# Designing a nanobody against a DjlA domain protein

The target is a bacterial co-chaperone DjlA N-terminal domain-containing protein.

Target sequence: MIGWLEALKNRLEQERVVRLVANDAALTAELLLLFRVILADGEVEERELEAFRRVCRESFGIEPDAMDGVYRYLQDFAYETSASQATSVFADLPIERRQTLLDHMIEIAGADRDIDPREEKFVKRVADMLDFEIKSNEAG

Starting nanobody, numbered sequentially along the chain: EVQLVESGGGQVETGGSLRLSCQASGSILSFDKMAWFRQRPGKEREFVATIFIKNGITTYGSSVKGRFTISRDNAKSTVYLQMNSLKPEDTAVYYCYAKRGLSESWGQGTQVTVSS

Predicted complex (target, then binder):
Amino acid sequence: MIGWLEALKNRLEQERVVRLVANDAALTAELLLLFRVILADGEVEERELEAFRRVCRESFGIEPDAMDGVYRYLQDFAYETSASQATSVFADLPIERRQTLLDHMIEIAGADRDIDPREEKFVKRVADMLDFEIKSNEAG
Amino acid sequence: EVQLVESGGGQVETGGSLRLSCQASGSILSFDKMAWFRQRPGKEREFVATIFIKNGITTYGSSVKGRFTISRDNAKSTVYLQMNSLKPEDTAVYYCYAKRGLSESWGQGTQVTVSS
Repeated sequence: MIGWLEALKNRLEQERVVRLVANDAALTAELLLLFRVILADGEVEERELEAFRRVCRESFGIEPDAMDGVYRYLQDFAYETSASQATSVFADLPIERRQTLLDHMIEIAGADRDIDPREEKFVKRVADMLDFEIKSNEAG
Repeated sequence: EVQLVESGGGQVETGGSLRLSCQASGSILSFDKMAWFRQRPGKEREFVATIFIKNGITTYGSSVKGRFTISRDNAKSTVYLQMNSLKPEDTAVYYCYAKRGLSESWGQGTQVTVSS
């Protein structure tokens, strides 16, 4: 196995992807908000990480081999940007972009089937700031 | 390939209620979400409501808050839109939508007309 060559390719791809994210304020803000859903209850759940990786690949074209760099970037950036600052980036965007953000947040928060109350509170706060109504399914 | 068929559209008075149905050609349990969109006369298609299939969470656009409810019946492979307190501005073609991964499916639409 040529493991050192694969590691070099992954590192180069991580650096390229992080530069693309960092140069796109709306994408950075969105990824930060999605990452904060995962961190909302203080514990990282593997199903939520899997959902986050899926959203990144399907919606943003970020391949799994770049995700370690993205995680490091978001962890570093989280010390500098509040959730309210990140959400405000979307307040002036078209409703479709705001809806897409909310849909991604719910997909990640609901990856474990039941939403943790702290995650639900965070997602509801963002939804209210973006002028959407969100409800848990109480019938059942 | 999934097909979506809407039904339940029609004409109703202001303040009235109507229930739309969207039946999928196969099980909906594999979908990420299903949704209703609408296109009002002279306007672009707009979001109405979404249900996330795996967790049951629902979301609603601001124009329908408190008046519309999206729900599902997994056994019938069907999603519903209960529309209450209807207004003339709710007059539109309503479209069912489903997403699984990168795959998106749209229904043909059903007309809802709210008379004053």

Nothing here is measured in a lab: every structure and outcome is a computational prediction.

1. Does the binder hold the target any differently with leucine in place of Phe31, glycine in place of Lys54 and arginine in place of Ser103? None of the original residues makes steady contact. Prediction: yes, it loses some hold. Gly54 only grazes target Arg113, and binder Asn55 loses contact with target Gly110. No single mutation can be blamed, and the starting design stays.

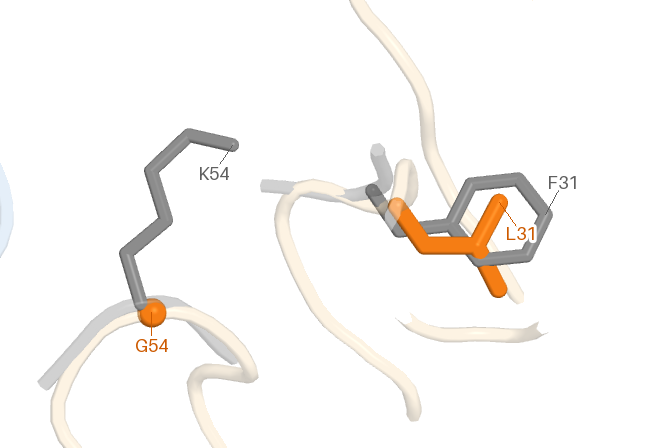
Glycine replaces Lys54 and leucine replaces Phe31, with old side chains gray, new ones orange and target residues, when near enough to draw, blue. Throughout, dashed lines are the polar contacts of just the one model drawn; only those that persist from model to model count as bonds in the text.

2. Would you expect leucine in place of Phe52 to help the binder engage? This CDR2 ring rests against Asp103 and Ile106 on a target helix. Prediction: no, it should hinder engagement severely. The binder can no longer be placed reliably, suggesting that a smaller, branched side chain cannot stand in for the flat ring. Phe52 stays.

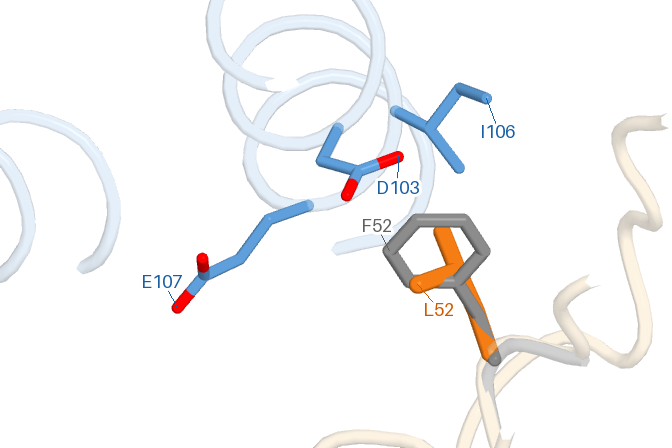
Leucine replaces Phe52, overlaid on the earlier pose beside target Asp103, Ile106 and Glu107.

3. With proline in place of Thr50 and arginine in place of Thr58, is binding tightened or loosened? Thr50 brushes target Gln99, while Thr58 hydrogen-bonds to the backbone of target Lys135. Prediction: tightened, making this the best design so far. Pro50 sits against Gln99, and Arg58 keeps the backbone-to-backbone bond while lying along Lys135. Binder Thr59 gains a hydrogen bond to Gln99, though contacts with target Leu102, Gly110 and Phe132 are lost. A closer fit around Gln99 may outweigh those losses.

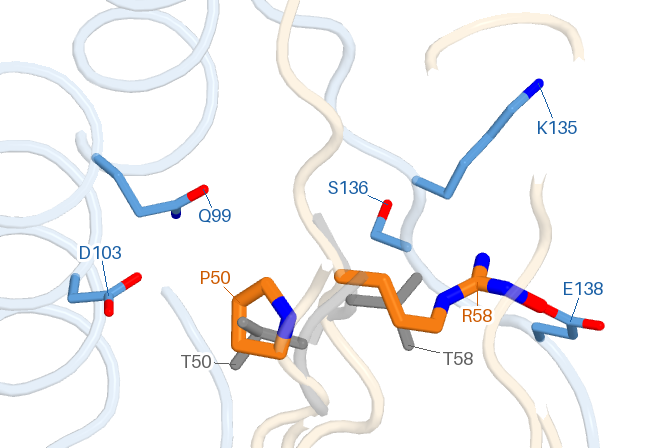
Proline replaces Thr50 and arginine replaces Thr58, near target Gln99, Lys135 and Glu138.

4. Is it deleterious to put tyrosine in place of Phe52 and glycine in place of Ile57? Phe52 meets target Asp103 and Ile106, and Ile57 touches target Ile106, Ile115 and Ser136. Prediction: yes, strongly, and both are dropped. No reliable complex emerges. Glycine is the likelier culprit, since it removes a hydrophobic side chain and makes the loop more flexible, but this design cannot separate the two.

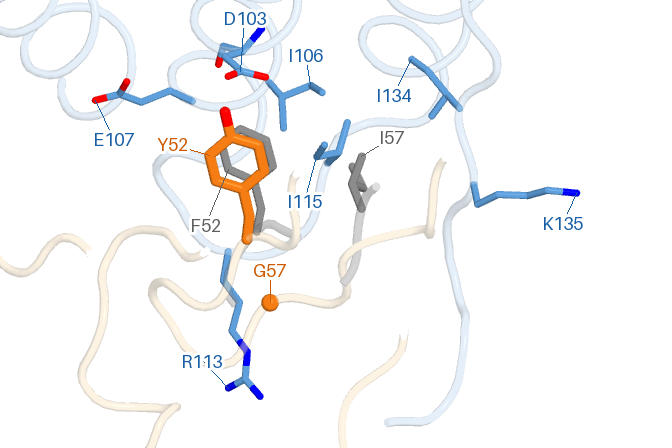
Tyrosine replaces Phe52 and glycine replaces Ile57, overlaid on the earlier pose near target Asp103, Ile106 and Ile115.

5. Is tyrosine in place of Phe52, with isoleucine in place of Thr59, favorable or unfavorable? Phe52 lies against target Asp103 and Ile106, while Thr59 hydrogen-bonds to target Gln99 and touches Ile134. Prediction: neither; the pair looks neutral and is not kept. Tyr52 preserves the ring's contacts and adds a hydrogen bond to Asp103. Ile59 trades threonine's partners for target Leu102 and Phe132, so gains and losses may cancel.

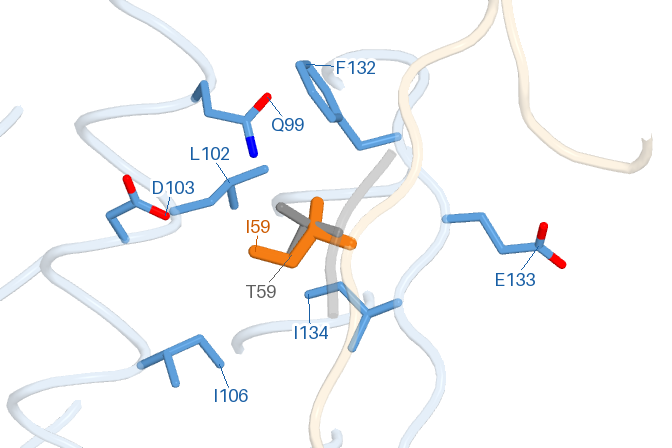
Isoleucine replaces Thr59 among target Gln99, Leu102, Phe132 and Ile134.

6. If we put threonine back in place of Pro50, which contacts target Gln99, does the binder's hold change? Prediction: yes, it weakens, so proline stays. Thr50 hardly reaches Gln99, and binder Thr59 loses its hydrogen bond there, although contacts with target Leu102 and Phe132 return. Proline seems to help in this setting, perhaps by positioning Thr59.

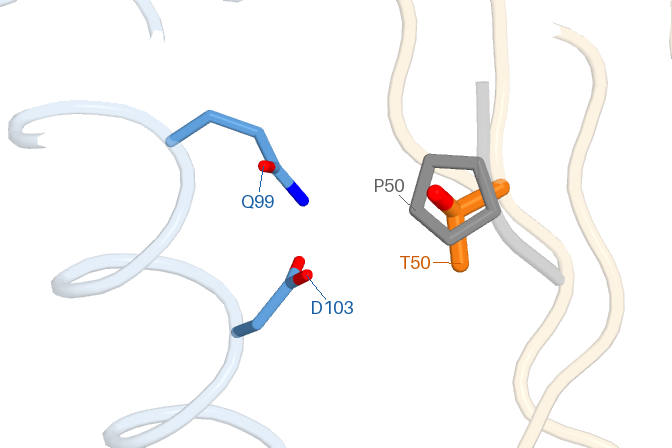
Threonine replaces Pro50 near target Gln99 and Asp103.

7. Would you expect tyrosine in place of Thr59 to aid engagement? The threonine bonds to target Gln99 and touches Ile134. Prediction: yes, it should help, and this becomes the best design so far. Tyr59 contacts target Leu102, Ile106, Phe132 and Ile134 and hydrogen-bonds to Asp103. Binder Ser62 also gains a bond to target Asp131. The ring appears to fill a hydrophobic pocket between helix and loop, with its hydroxyl finding a polar partner.

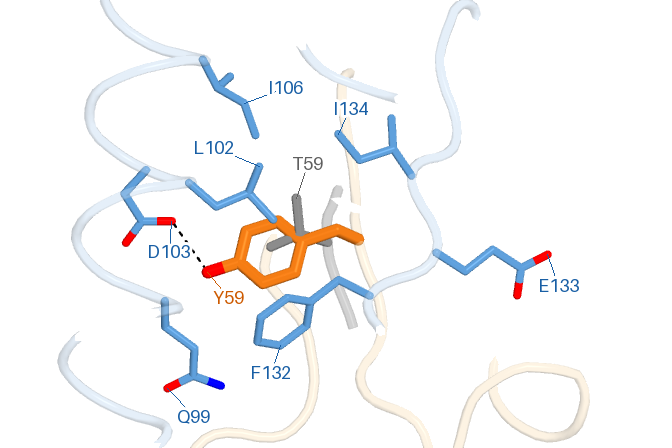
Tyrosine replaces Thr59 among target Leu102, Asp103, Ile106, Phe132 and Ile134.

8. Does binding tighten or loosen with isoleucine in place of Ser30, leucine in place of Phe31 and methionine in place of Ile57? The first two sit in CDR1 without lasting contacts, while Ile57 meets target Ile106 and Ile115. Prediction: seemingly neither, and none is kept. Met57 retains both partners and also reaches target Ile134 and Ser136, while the CDR1 pair stays uninvolved. Extra contacts need not improve a design.

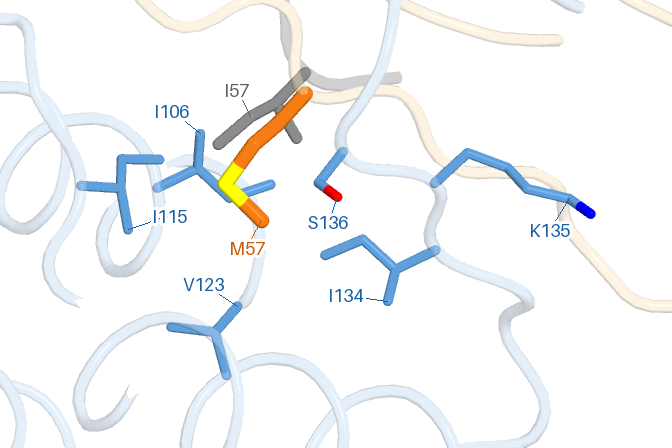
Methionine replaces Ile57 near target Ile106, Ile115, Ile134 and Ser136.

9. Is leucine in place of Ile57, with aspartate in place of Arg58, deleterious? Ile57 leans on target Ile106 and Ile115. Arg58 pairs its backbone with target Lys135 and now forms a salt bridge with target Glu138. Prediction: yes, severely, so both are discarded. The binder's placement becomes uncertain. Aspartate would turn attraction to Glu138 into repulsion, though leucine's different shape may also matter.

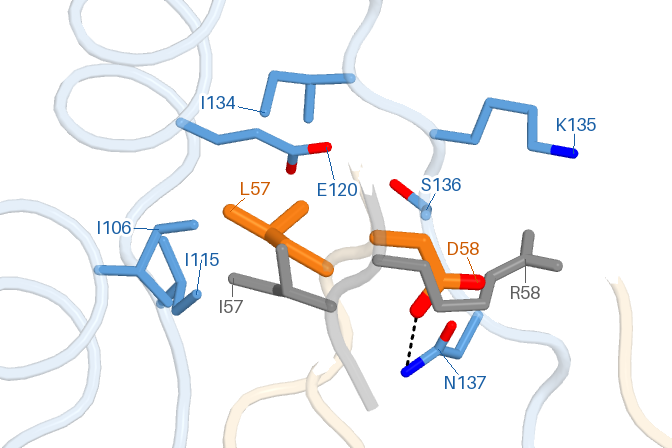
Leucine replaces Ile57 and aspartate replaces Arg58, near target Ile106, Ile115 and Lys135.

10. Is leucine in place of Phe31, on its own, favorable or unfavorable? The phenylalanine has no consistent partner on the target. Prediction: neither; it looks neutral. Leucine finds no partner either, which probably explains the indifference. The best design so far is unchanged.

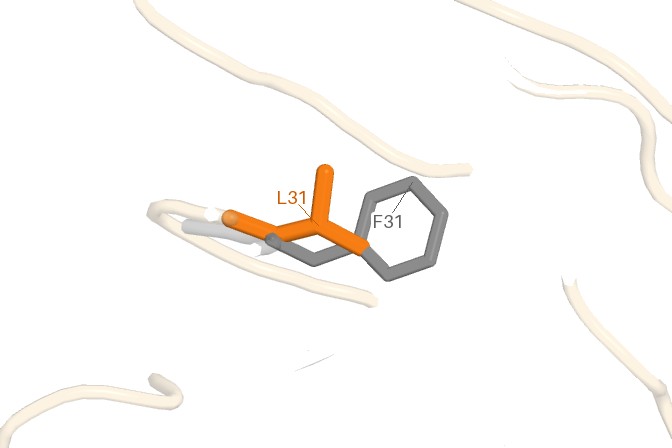
Leucine replaces Phe31, with no target residue close enough to draw.

11. Does the binder hold on differently with asparagine in place of Tyr59? The tyrosine sits among target Leu102, Ile106, Phe132 and Ile134 and bonds to Asp103. Prediction: yes, it loses much of its hold, and tyrosine stays. No dependable binding arrangement is found. Asparagine can form hydrogen bonds, but is probably too short and polar for this pocket.

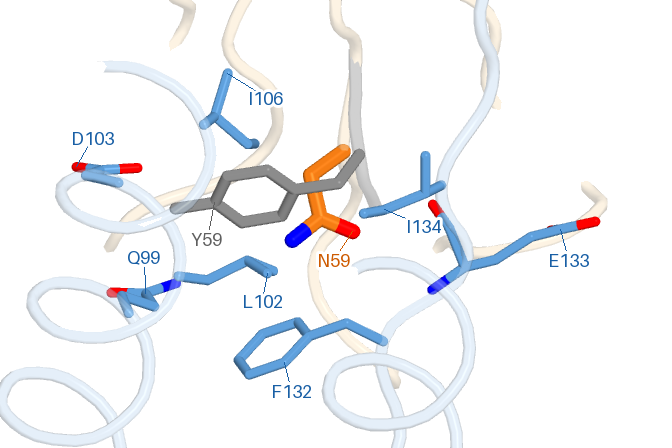
Asparagine replaces Tyr59, overlaid on the earlier pose among target Leu102, Asp103, Ile106 and Phe132.

12. Would you expect help from tyrosine in place of Asn55, leucine in place of Arg58 and arginine in place of Tyr59? Asn55 skims the target around Gly110, Arg58 engages target Lys135 and Glu138, and Tyr59 fills the pocket. Prediction: no, engagement should suffer greatly, and all three are dropped. The complex cannot be modelled with confidence. Losing the salt bridge and putting a charge in a hydrophobic pocket are both plausible causes.

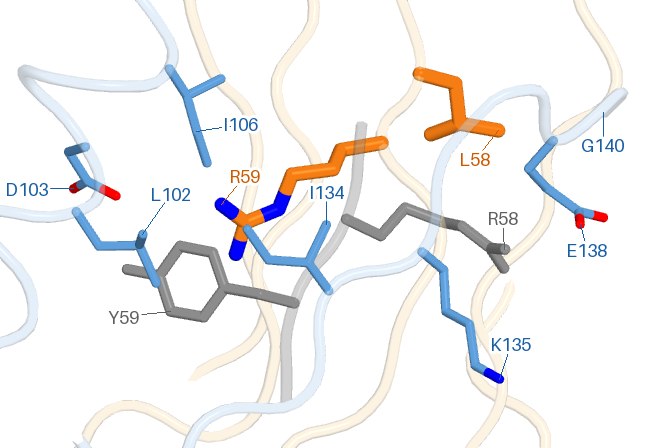
Leucine replaces Arg58 and arginine replaces Tyr59, overlaid on the earlier pose near target Leu102, Asp103, Lys135 and Glu138.

13. With leucine in place of Phe31, threonine in place of Pro50 and methionine in place of Ile57, is binding tightened or loosened? Neither Phe31 nor, by now, Pro50 makes steady contact, while Ile57 touches target Ile106 and Ile115. Prediction: tightened, and all three enter the best design so far. The mutated positions' contacts are unchanged and do not explain the gain. Elsewhere, binder Phe47 meets target Phe132, binder Asn55 bonds to the backbone of target Ile106, and binder Tyr59 bonds to target Gln99, while a backbone bond to target Lys135 and a salt bridge to target Asp131 disappear. CDR2 may settle differently, with proline no longer useful once tyrosine occupies position 59, but no one mutation earns the credit.

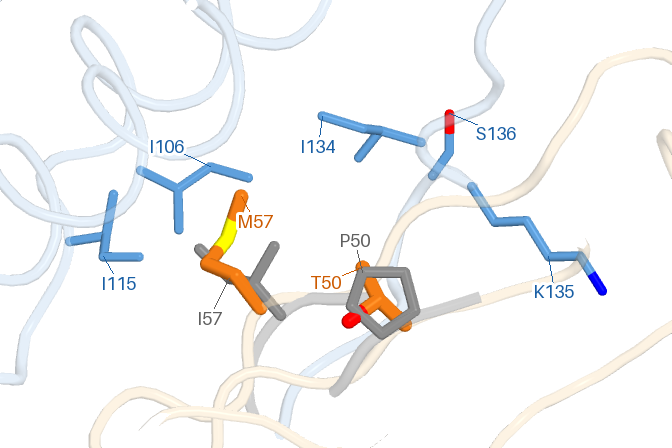
Methionine replaces Ile57 and threonine replaces Pro50, shown with target Ile106, Ile115 and Ile134.

14. Is leucine in place of Tyr59 deleterious? The tyrosine fills its pocket and hydrogen-bonds to target Gln99 and Asp103. Prediction: yes, strongly, so tyrosine remains. Leucine still touches target Leu102, Ile106, Phe132 and Ile134, but both hydrogen bonds vanish and the binder shifts, losing bonds from its Asn55 and Tyr60 too. Hydrophobic contact alone apparently cannot match a ring tipped with a hydroxyl.

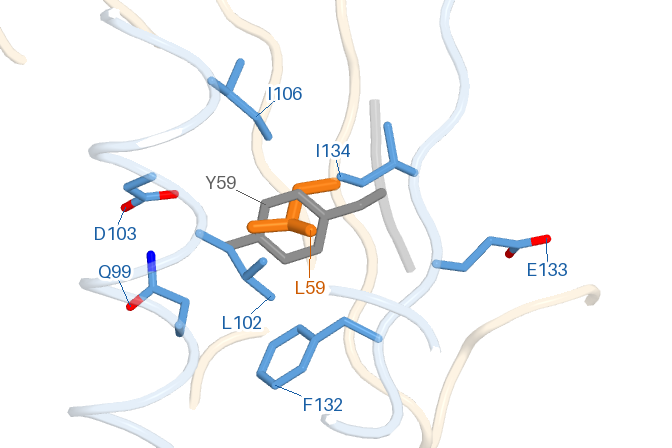
Leucine replaces Tyr59 among target Gln99, Leu102, Asp103, Ile106 and Phe132.

15. Are tyrosine in place of Phe52, asparagine in place of Gly56 and glutamate in place of Arg58 together favorable or unfavorable? Phe52 rests on target Asp103 and Ile106, Gly56 grazes target Ala139 and Gly140, and Arg58 pairs with target Glu138. Prediction: highly unfavorable, and none is kept. Tyr52 adds a bond to Asp103, Asn56 has no stable contact, and Glu58 bonds to the backbone of target Lys135 but lacks the salt bridge. Charge reversal is a likely contributor, as in design 9, though the loop may also need glycine's flexibility.

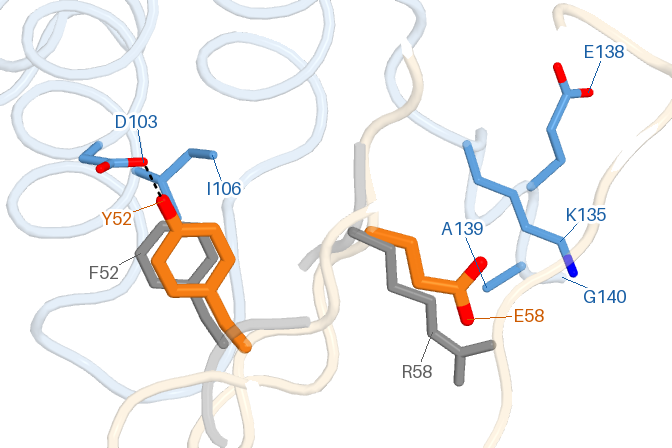
Glutamate replaces Arg58 and tyrosine replaces Phe52, near target Asp103, Ile106, Lys135 and Glu138.

The best overall is design 13, predicted to bind far better than the start. It carries Leu31, Met57, Arg58 and Tyr59, with position 50 back to threonine.

Final sequence: EVQLVESGGGQVETGGSLRLSCQASGSILSLDKMAWFRQRPGKEREFVATIFIKNGMRYYGSSVKGRFTISRDNAKSTVYLQMNSLKPEDTAVYYCYAKRGLSESWGQGTQVTVSS

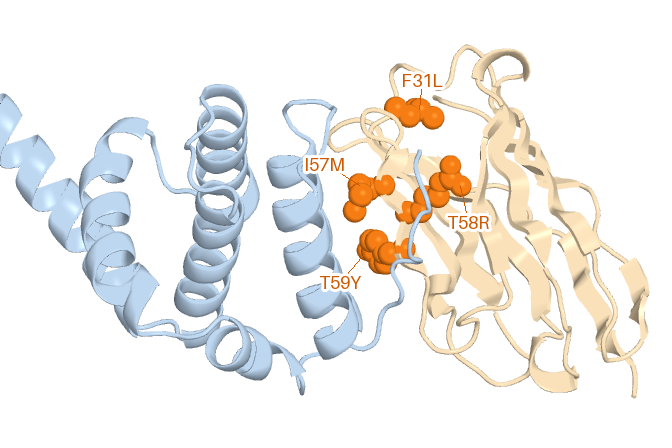
The final complex, with the target pale blue, the binder pale orange and side chains that differ from the start as orange spheres.

The predictions favor a binder whose CDR2 spans the target's Gln99 to Gly110 helix and its Asp131 to Glu138 loop. The clearest preference is tyrosine at binder position 59, with its ring among target Leu102, Ile106, Phe132 and Ile134 and hydrogen bonds to Gln99 and Asp103. They also favor an aromatic ring at 52, isoleucine or methionine at 57 against target Ile106 and Ile115, and probably arginine at 58 opposite target Glu138. Around this core, and never varied, binder Lys33 forms a salt bridge with target Asp103, while framework residues including Phe47, Tyr60 and Ser62 line the target loop.

Binder position 31 looks tolerant, and the preference at 50 depends on its neighbors. The predictions argue against leucine at 52 and against leucine or asparagine at 59. Glycine at 57, a negative charge at 58 and arginine at 59 also look worth avoiding, though each appears only alongside other mutations.